# Designing a minibinder against leucine-responsive regulatory protein

The binder covers a helix, a neighboring strand and nearby loops on its target, leucine-responsive regulatory protein from Alphaproteobacteria. This surface mixes aliphatic side chains with aspartates and arginines.

Target sequence: MLDEFDIRILRAIQRSGDLTQAQLAEKVHLSASQCARRLERLRRDGYIGRTVTLLDREKLGLAVLAHLLISLREHQREQNEAFRKFVMDAPEVLECHMQSGDIDLLLKVAVRDLDALADFIDRLIGVTGGLAALRSSIVLRSIKTSNELAVD

Starting binder, 68 residues: GDEQRLAIMRLLAYDEMDNYIARYGDGDSAPPELRAAYAELKAAANDPDTTWQDLRDKLKRHLDEARQ

Computed backbone of the complex, before any changes:
């Protein structure tokens, strides 16, 4: 059961992942020992996952961000281990979601340029033996990207 | 090969042409430079003798104008 201090901790660590325990304790108005115990419990109970550093995609030269909407052929839906492995191993793929409706999958991919996007699509077609459909939409500008969850 | 790459570039071009039409229609509502880039992309995508390099370059120009 999360209390108000647990919620303060979760809000703070989402916004500044590099806080020391002392800095966090000061920020959420707890003693160092109380903050450490709560952090240990929140991690043990699974509220706090892994920590990562976010990088600037465009400064790294990954200028093309695209969404690919994919429909698989019927037999591919049932025998999709090669596809799953390809997606899990491909550094171009930032997200892959199985969706309700007429589209089976949504992929979010980041690549350097249109040549790289075409190379990725070619590899995807090769791994799957063909797709029933593929629709692409290239991001013109990212207005907001956030990993911050609302914690009440 | 070149044939597969051309097919993929046409697919990408047609998808972005559809996105343009959904936003601006087939009239004159788009900014002039974007409308010109769209016209060039459309002509290349519909040309049976086009190359994937030409499509790529025109698609990139279209996207650059759309980002303005």
């Amino acid at each position: 059961m999360l209390d108000e201090f647990d919620i303060r901790i979760l809000r703070a660590i989402q916004r500044s992942g590099d806080l020391t325990q002392a800095q966090l304790a000061e920020k959420v108005h707890l003693s160092a020992s109380q903050c450490a115990r709560r952090l240990e419990r929140l991690r043990r109970d699974g509220y706090i996952g892994r920590t990562v550093t976010l990088l600037d995609r465009e400064k790294l030269g990954l200028a093309v961000l695209a969404h690919l909407l994919i429909s698989l052929r019927e037999h591919q839906r049932e025998q999709n281990e090669a596809f799953r492995k390809f997606v899990m191993d491909a550094p171009e793929v930032l997200e892959c979601h199985m969706q309700s409706g007429d589209i089976d999958l949504l992929l979010k991919v980041a690549v350097r340029d249109l040549d790289a996007l075409a190379d990725f699509i070619d590899r995807l077609i090769g791994v799957t033996g063909g797709l029933a459909a593929l629709r692409s939409s290239i991001v013109l500008r990212s207005i907001k990207t956030s990993n911050e969850l609302a914690v009440d | 090969g070149d044939e597969q790459r051309l097919a993929i570039m046409r697919l990408l071009a047609y998808d972005e042409m559809d996105n343009y039409i959904a936003r601006y229609g087939d009239g004159d509502s788009a900014p002039p430079e974007l409308r010109a880039a769209y016209a060039e992309l459309k002509a290349a995508a519909n040309d049976p003798d086009t190359t994937w390099q030409d499509l790529r370059d025109k698609l990139k120009r279209h996207l650059d104008e759309a980002r303005q």

All structures and binding outcomes here are computed predictions, untested by experiment. Each round makes substitutions in the parent, the best design so far. Residues numbered above 100 belong to the target, and the others belong to the binder unless marked otherwise.

## Along the binder's first helix

Round 1 makes Q4->R + N19->W. Q4 hydrogen-bonds to D122, and N19 to R135. How is binding expected to compare with the starting design?

Result: Likely improved, and this variant becomes the parent. R4 forms a salt bridge with D122, while W19 rests against L140. Charge pairing, added nonpolar contact or both may account for the gain.

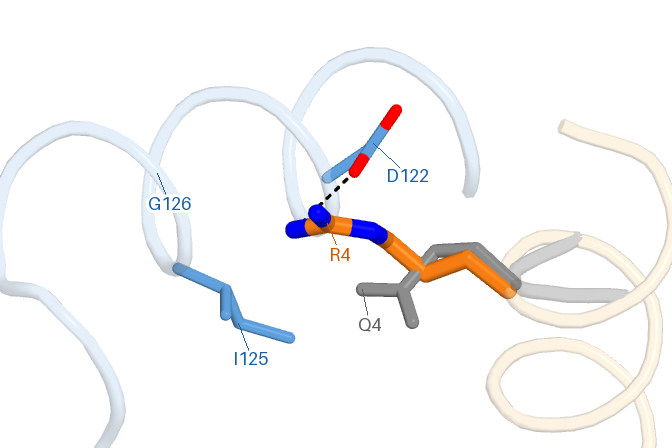
Q4->R beside D122, I125 and G126, with the old side chain gray, the new one orange and target residues blue. Each close-up shows one of several predicted models, with close polar atoms joined by dashes; some don't hold up in repeat predictions, and the text doesn't count them.

Round 2 changes L12, which touches L117, and W19, which touches L140. Should you expect L12->N + W19->T to boost binding?

Result: No, expect a steep decline. The binder can no longer be placed reliably on the target. Trading hydrophobic side chains for small polar ones plausibly removes surface needed for docking.

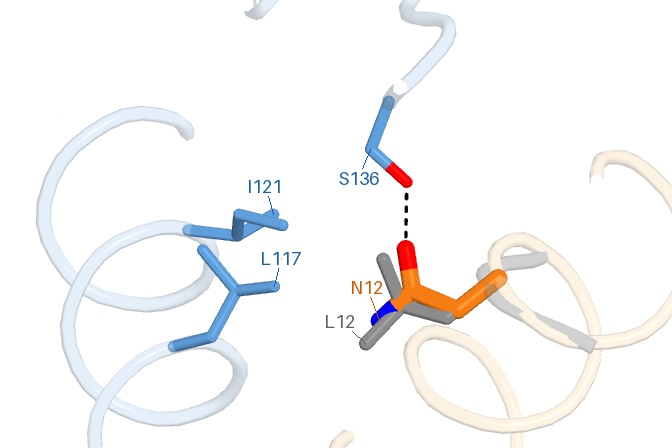
L12->N beside target L117, I121 and S136.

In round 3, M9 only grazes L114, D115 and A118, and K60 grazes L114. Does M9->F + K60->Q weaken or strengthen the predicted association?

Result: It strengthens it in the model, and both substitutions join the parent. F9 settles against L114 and A118, and Q60 against L114. R5 gains a salt bridge to D115, though R56 leaves L114. Fuller coverage of this nonpolar patch probably helps.

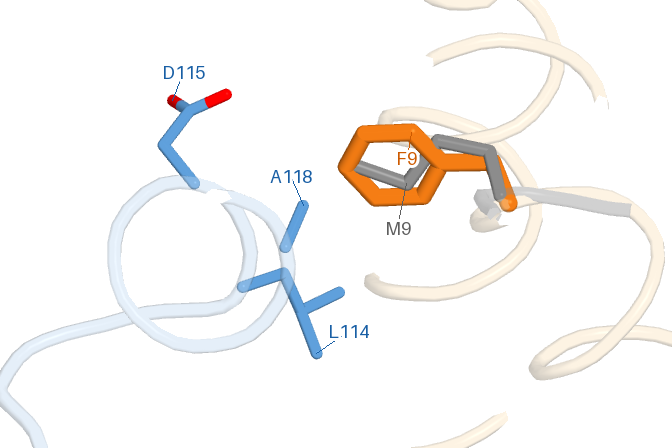
M9->F beside target L114, D115 and A118.

## The periphery of the interface

Round 4 alters A39 and K42, second-helix residues with no lasting target contact. True or false: A39->E + K42->S weakens predicted binding?

Result: False; predicted binding barely shifts, and the parent stays. Neither new residue engages the target, which probably explains why the altered charge matters little.

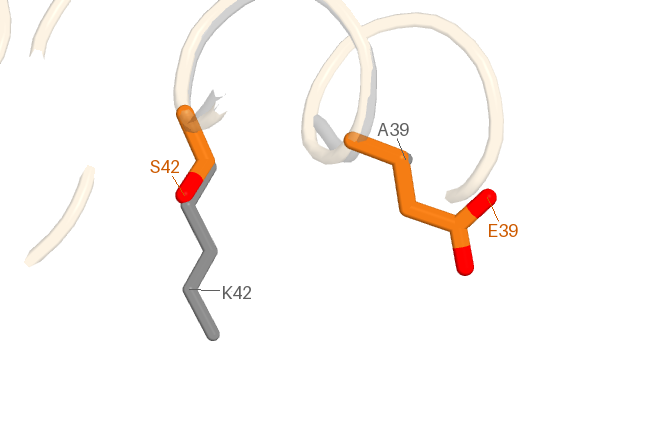
A39->E + K42->S, with no target residue near enough to draw.

Round 5 makes S29->T + R67->S. S29 lies in a loop off the interface, while R67 hydrogen-bonds to the V139 backbone and leans on L140. What is the expected outcome?

Result: Likely comparable to the parent, which is kept. S67 bonds to the L140 backbone, perhaps standing in for arginine's bond. T29 stays uninvolved, and E16 no longer rests against I138.

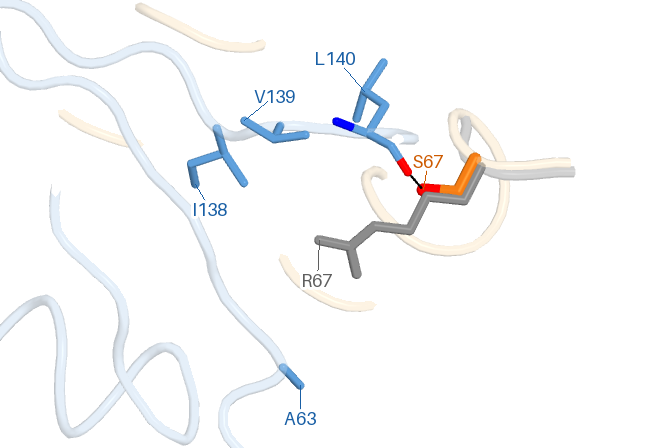
R67->S beside target A63, I138, V139 and L140.

## The target's strand, acidic helix and loop

In round 6, D15 pairs with R135 and hydrogen-bonds to the side chain and backbone of S136, while R56 pairs with D115. Should you expect D15->Y + R56->L to boost binding?

Result: No, expect a large decline. Y15 and L56 still touch R135 and D115 respectively, but neutral side chains cannot form the salt bridges. The bonds to S136 vanish, as does E16's bond to I138. Losing this polar network is the likely cost.

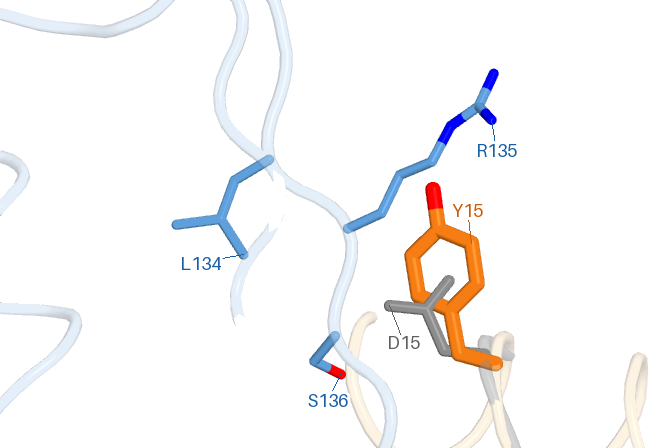
D15->Y beside target L134, R135 and S136.

In round 7, R5 forms salt bridges with D115 and D119, and Q60 touches L114. Does R5->K + Q60->N weaken or strengthen the association?

Result: It is predicted to weaken it. N60 still meets L114, but K5 only brushes D119. Lysine keeps the charge yet apparently cannot span the aspartates as arginine's broad guanidinium group does.

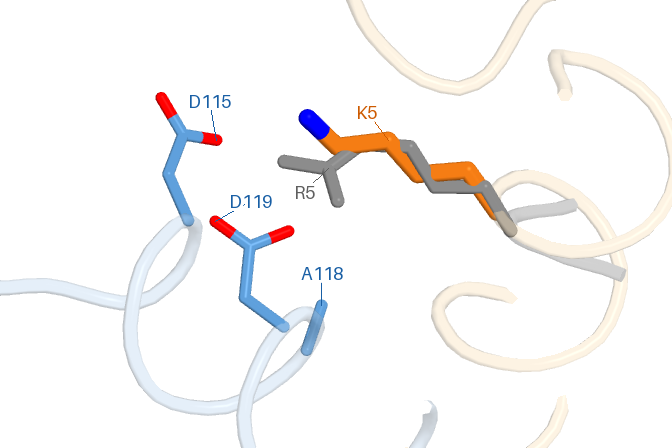
R5->K beside target D115, A118 and D119.

Round 8 changes D18, which pairs with R135, and R67, which meets V139 and L140. True or false: D18->Y + R67->L makes a weaker binder?

Result: True, predicted binding weakens. Y18 has no steady partner, L67 meets R141 through side-chain contact and a backbone hydrogen bond, and W19 shifts from L140 to S136 and S137. Since position 67 tolerates serine, the lost D18 salt bridge is the likelier cause.

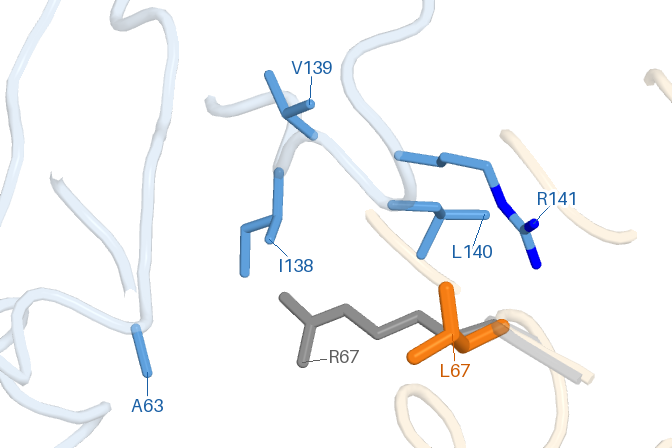
R67->L beside target A63, V139, L140 and R141.

Round 9 makes F9->I + R56->L. F9 covers L114 and A118, and R56 pairs with D115. How should binding compare with the parent?

Result: Likely impaired, according to the model. I9 reaches only A118, while L56 lies against L114 and D115. New contacts elsewhere, including L12 with I121, seem not to repay the loss of the ring and the salt bridge.

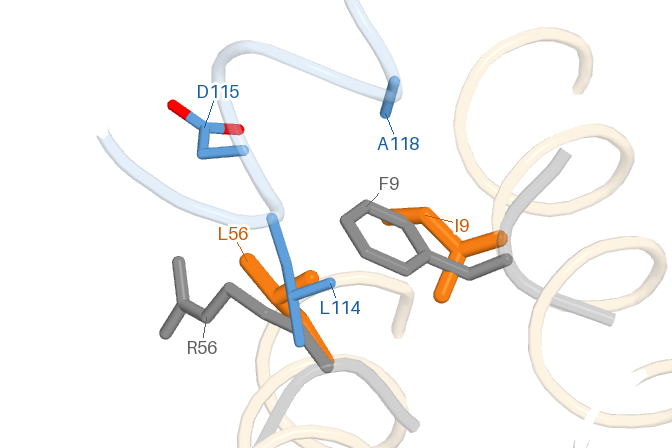
F9->I + R56->L beside target L114, D115 and A118.

Round 10 alters M17, which lacks a steady target contact, and R67, which meets V139 and L140. Should you expect M17->L + R67->S to boost binding?

Result: No, expect essentially no change; the parent stays. L17 remains off the interface and S67 touches L140. E16 lets go of I138, suggesting that neither this contact nor the arginine at 67 is essential.

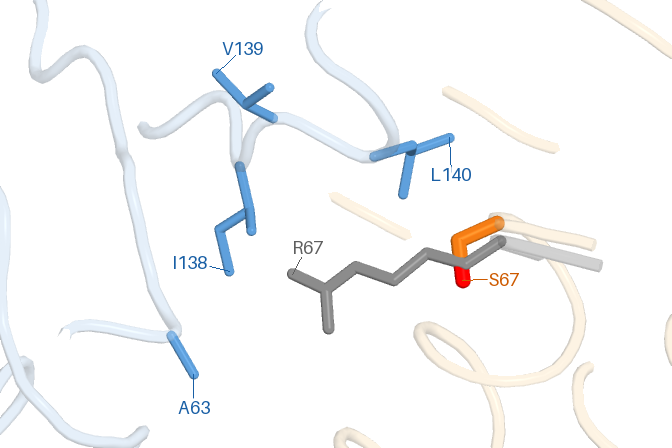
R67->S near target A63, I138, V139 and L140.

## The nonpolar center and its charged borders

In round 11, L12 touches L117, and L63 touches L114 and I138. Does L12->I + L63->F weaken or strengthen the association?

Result: It weakens the modelled association. I12 keeps L117 and adds I121, while F63 keeps I138 but trades L114 for L140. R67 loses its bond to V139. Both substitutions remain hydrophobic, so shape may be what matters.

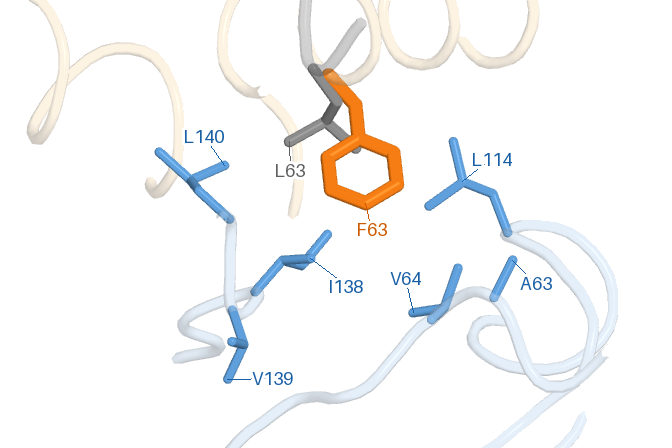
Binder L63->F beside target A63, V64, L114, I138 and L140.

Round 12 changes R5, the partner of D115 and D119, and L59, which rests on L114. True or false: R5->Q + L59->I weakens binding?

Result: True, it is predicted to weaken. I59 retains L114, but Q5 holds no steady contact, and E16 releases I138. As with lysine, the missing salt bridges at position 5 offer the simplest explanation.

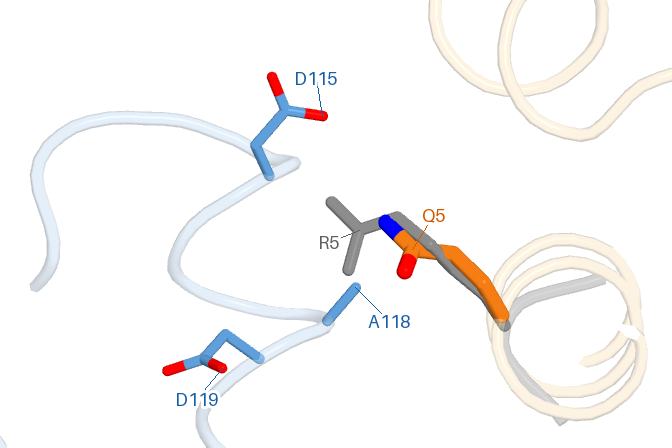
R5->Q beside target D115, A118 and D119.

Round 13 makes D15->H + E16->D. D15 engages R135 and S136, while E16 touches I138 and bonds to its backbone. What outcome is expected against the parent?

Result: Binding is predicted to be impaired. H15 preserves the hydrogen bonds to S136 but not the salt bridge, and the shorter D16 loses I138. Because round 10 tolerates losing the I138 contacts, the missing charge at 15 is the stronger suspect.

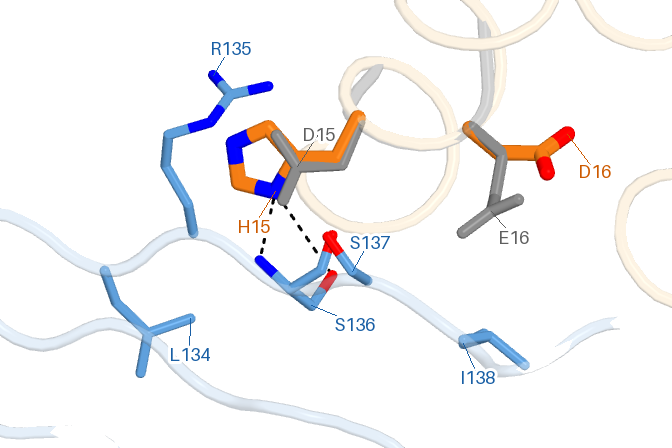
D15->H + E16->D beside target R135, S136, S137 and I138.

In round 14, R5 pairs with D115 and D119, and F9 covers L114 and A118. Should you expect R5->Y + F9->Y to boost binding?

Result: No, expect a decline. Y5 hydrogen-bonds to D119, and Y9 keeps the ring contacts while bonding to D115 and the L114 backbone. These neutral hydrogen bonds probably cannot replace arginine's charge pairing on an acidic surface.

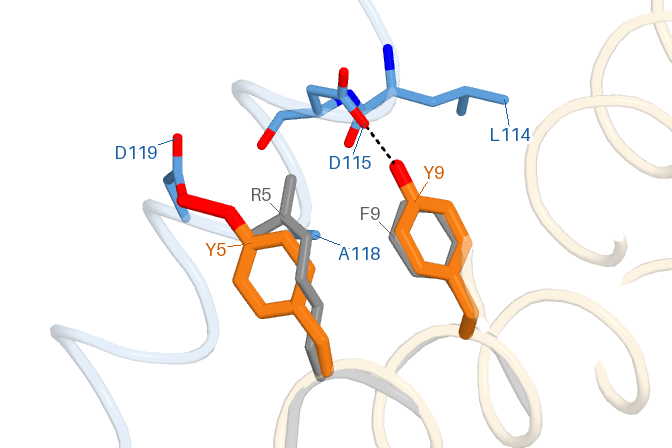
R5->Y + F9->Y beside target L114, D115, A118 and D119.

Round 15 alters F9, over L114 and A118, and L12, against L117. Does F9->I + L12->T weaken or strengthen the association?

Result: It greatly weakens the predicted association. I9 merely skims L114, and T12 leaves L117, only brushing S136 and I138. W52 picks up D115 and A118, but the smaller side chains likely leave the center underfilled.

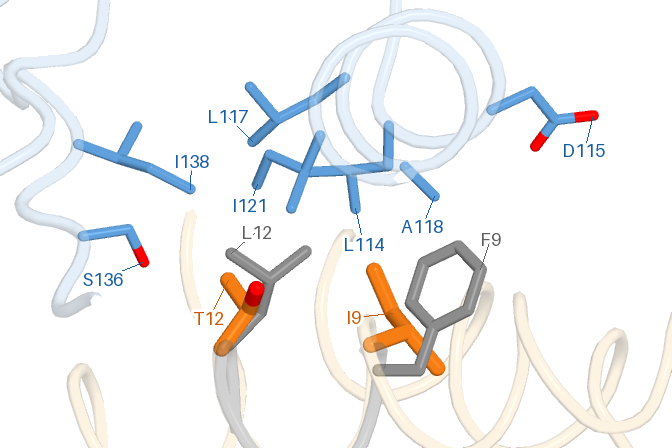
F9->I + L12->T beside target L114, L117, A118, S136 and I138.

## Across the interface, end to end

In round 16, R4 pairs with D122 and touches I125, while A66 rests on L140. True or false: R4->F + A66->G makes a weaker binder?

Result: True, the model has it weaker. F4 lies against D122 and I125 without a salt bridge, G66 scarcely reaches L140, and W19 leaves L140. Both the lost charge and glycine's tendency to loosen helices could contribute.

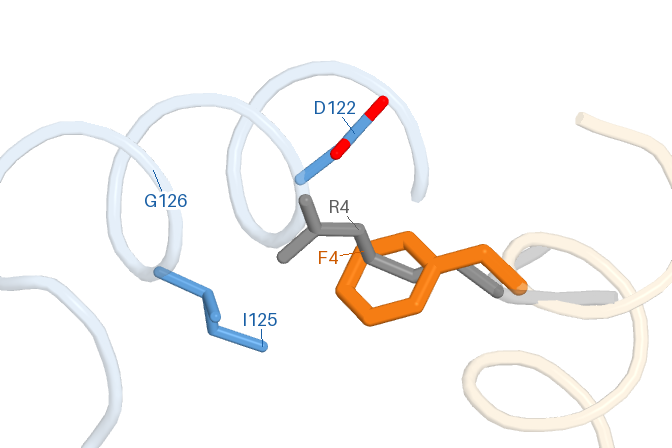
R4->F beside target D122, I125 and G126.

Round 17 changes L12, against L117, and A66, against L140. Should you expect L12->G + A66->L to boost binding?

Result: No, expect a sharp decline. L66 keeps L140, but G12 only grazes S136. R5 loses its bridge to D115, L11 leaves L134, and D15 loses its bond to the S136 side chain. A cavity at position 12 may unsettle the surrounding interface.

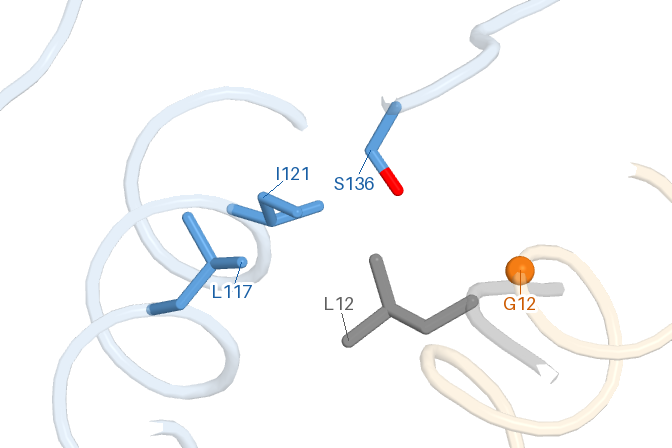
L12->G beside target L117, I121 and S136.

In round 18, R4 pairs with D122 and touches I125, while R56 pairs with D115. Does R4->L + R56->V weaken or strengthen the association?

Result: It is predicted to weaken it severely. No reliable bound arrangement emerges, so there are no new contacts to interpret. Removing both positive charges plausibly costs the binder its match to the acidic helix.

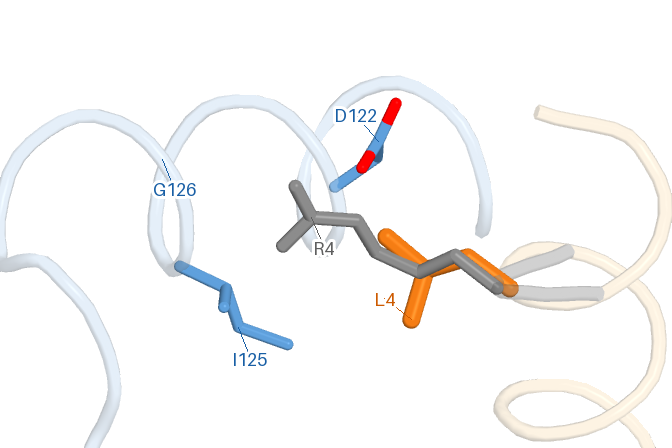
R4->L beside target D122, I125 and G126.

## The whole interface

The best design overall is the parent from round 3. It carries Q4->R + M9->F + N19->W + K60->Q and is predicted to bind better than the start, with a confidently modelled interface.

Final binder: GDERRLAIFRLLAYDEMDWYIARYGDGDSAPPELRAAYAELKAAANDPDTTWQDLRDKLQRHLDEARQ

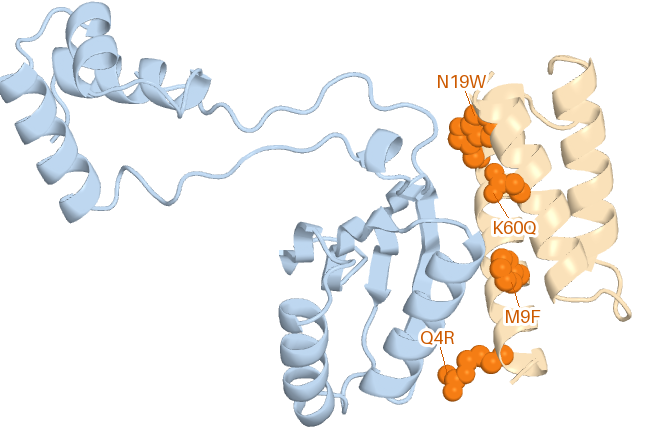
The final complex, with the target pale blue, the binder pale orange and side chains that differ from the start as orange spheres.

Because substitutions come in pairs, each position's role is an inference. The predictions favor a well-fitted hydrophobic center: leucine at 12 against L117, phenylalanine at 9 over L114 and A118, and I8, L59, Q60 and L63 filling in around them. W19 and A66 extend the contact to L140.

Around this center, the predictions favor complementary charges. Arginines at 4, 5 and 56 meet the helix's D115, D119 and D122, while aspartates at 15 and 18 meet R135, with D15 also bonding to S136. They disfavor small or polar residues at 12, isoleucine at 9, neutral replacements for these charged residues, and even lysine at 5. Serine at 67 and the substitutions tried at 17, 29, 39 and 42 make little predicted difference.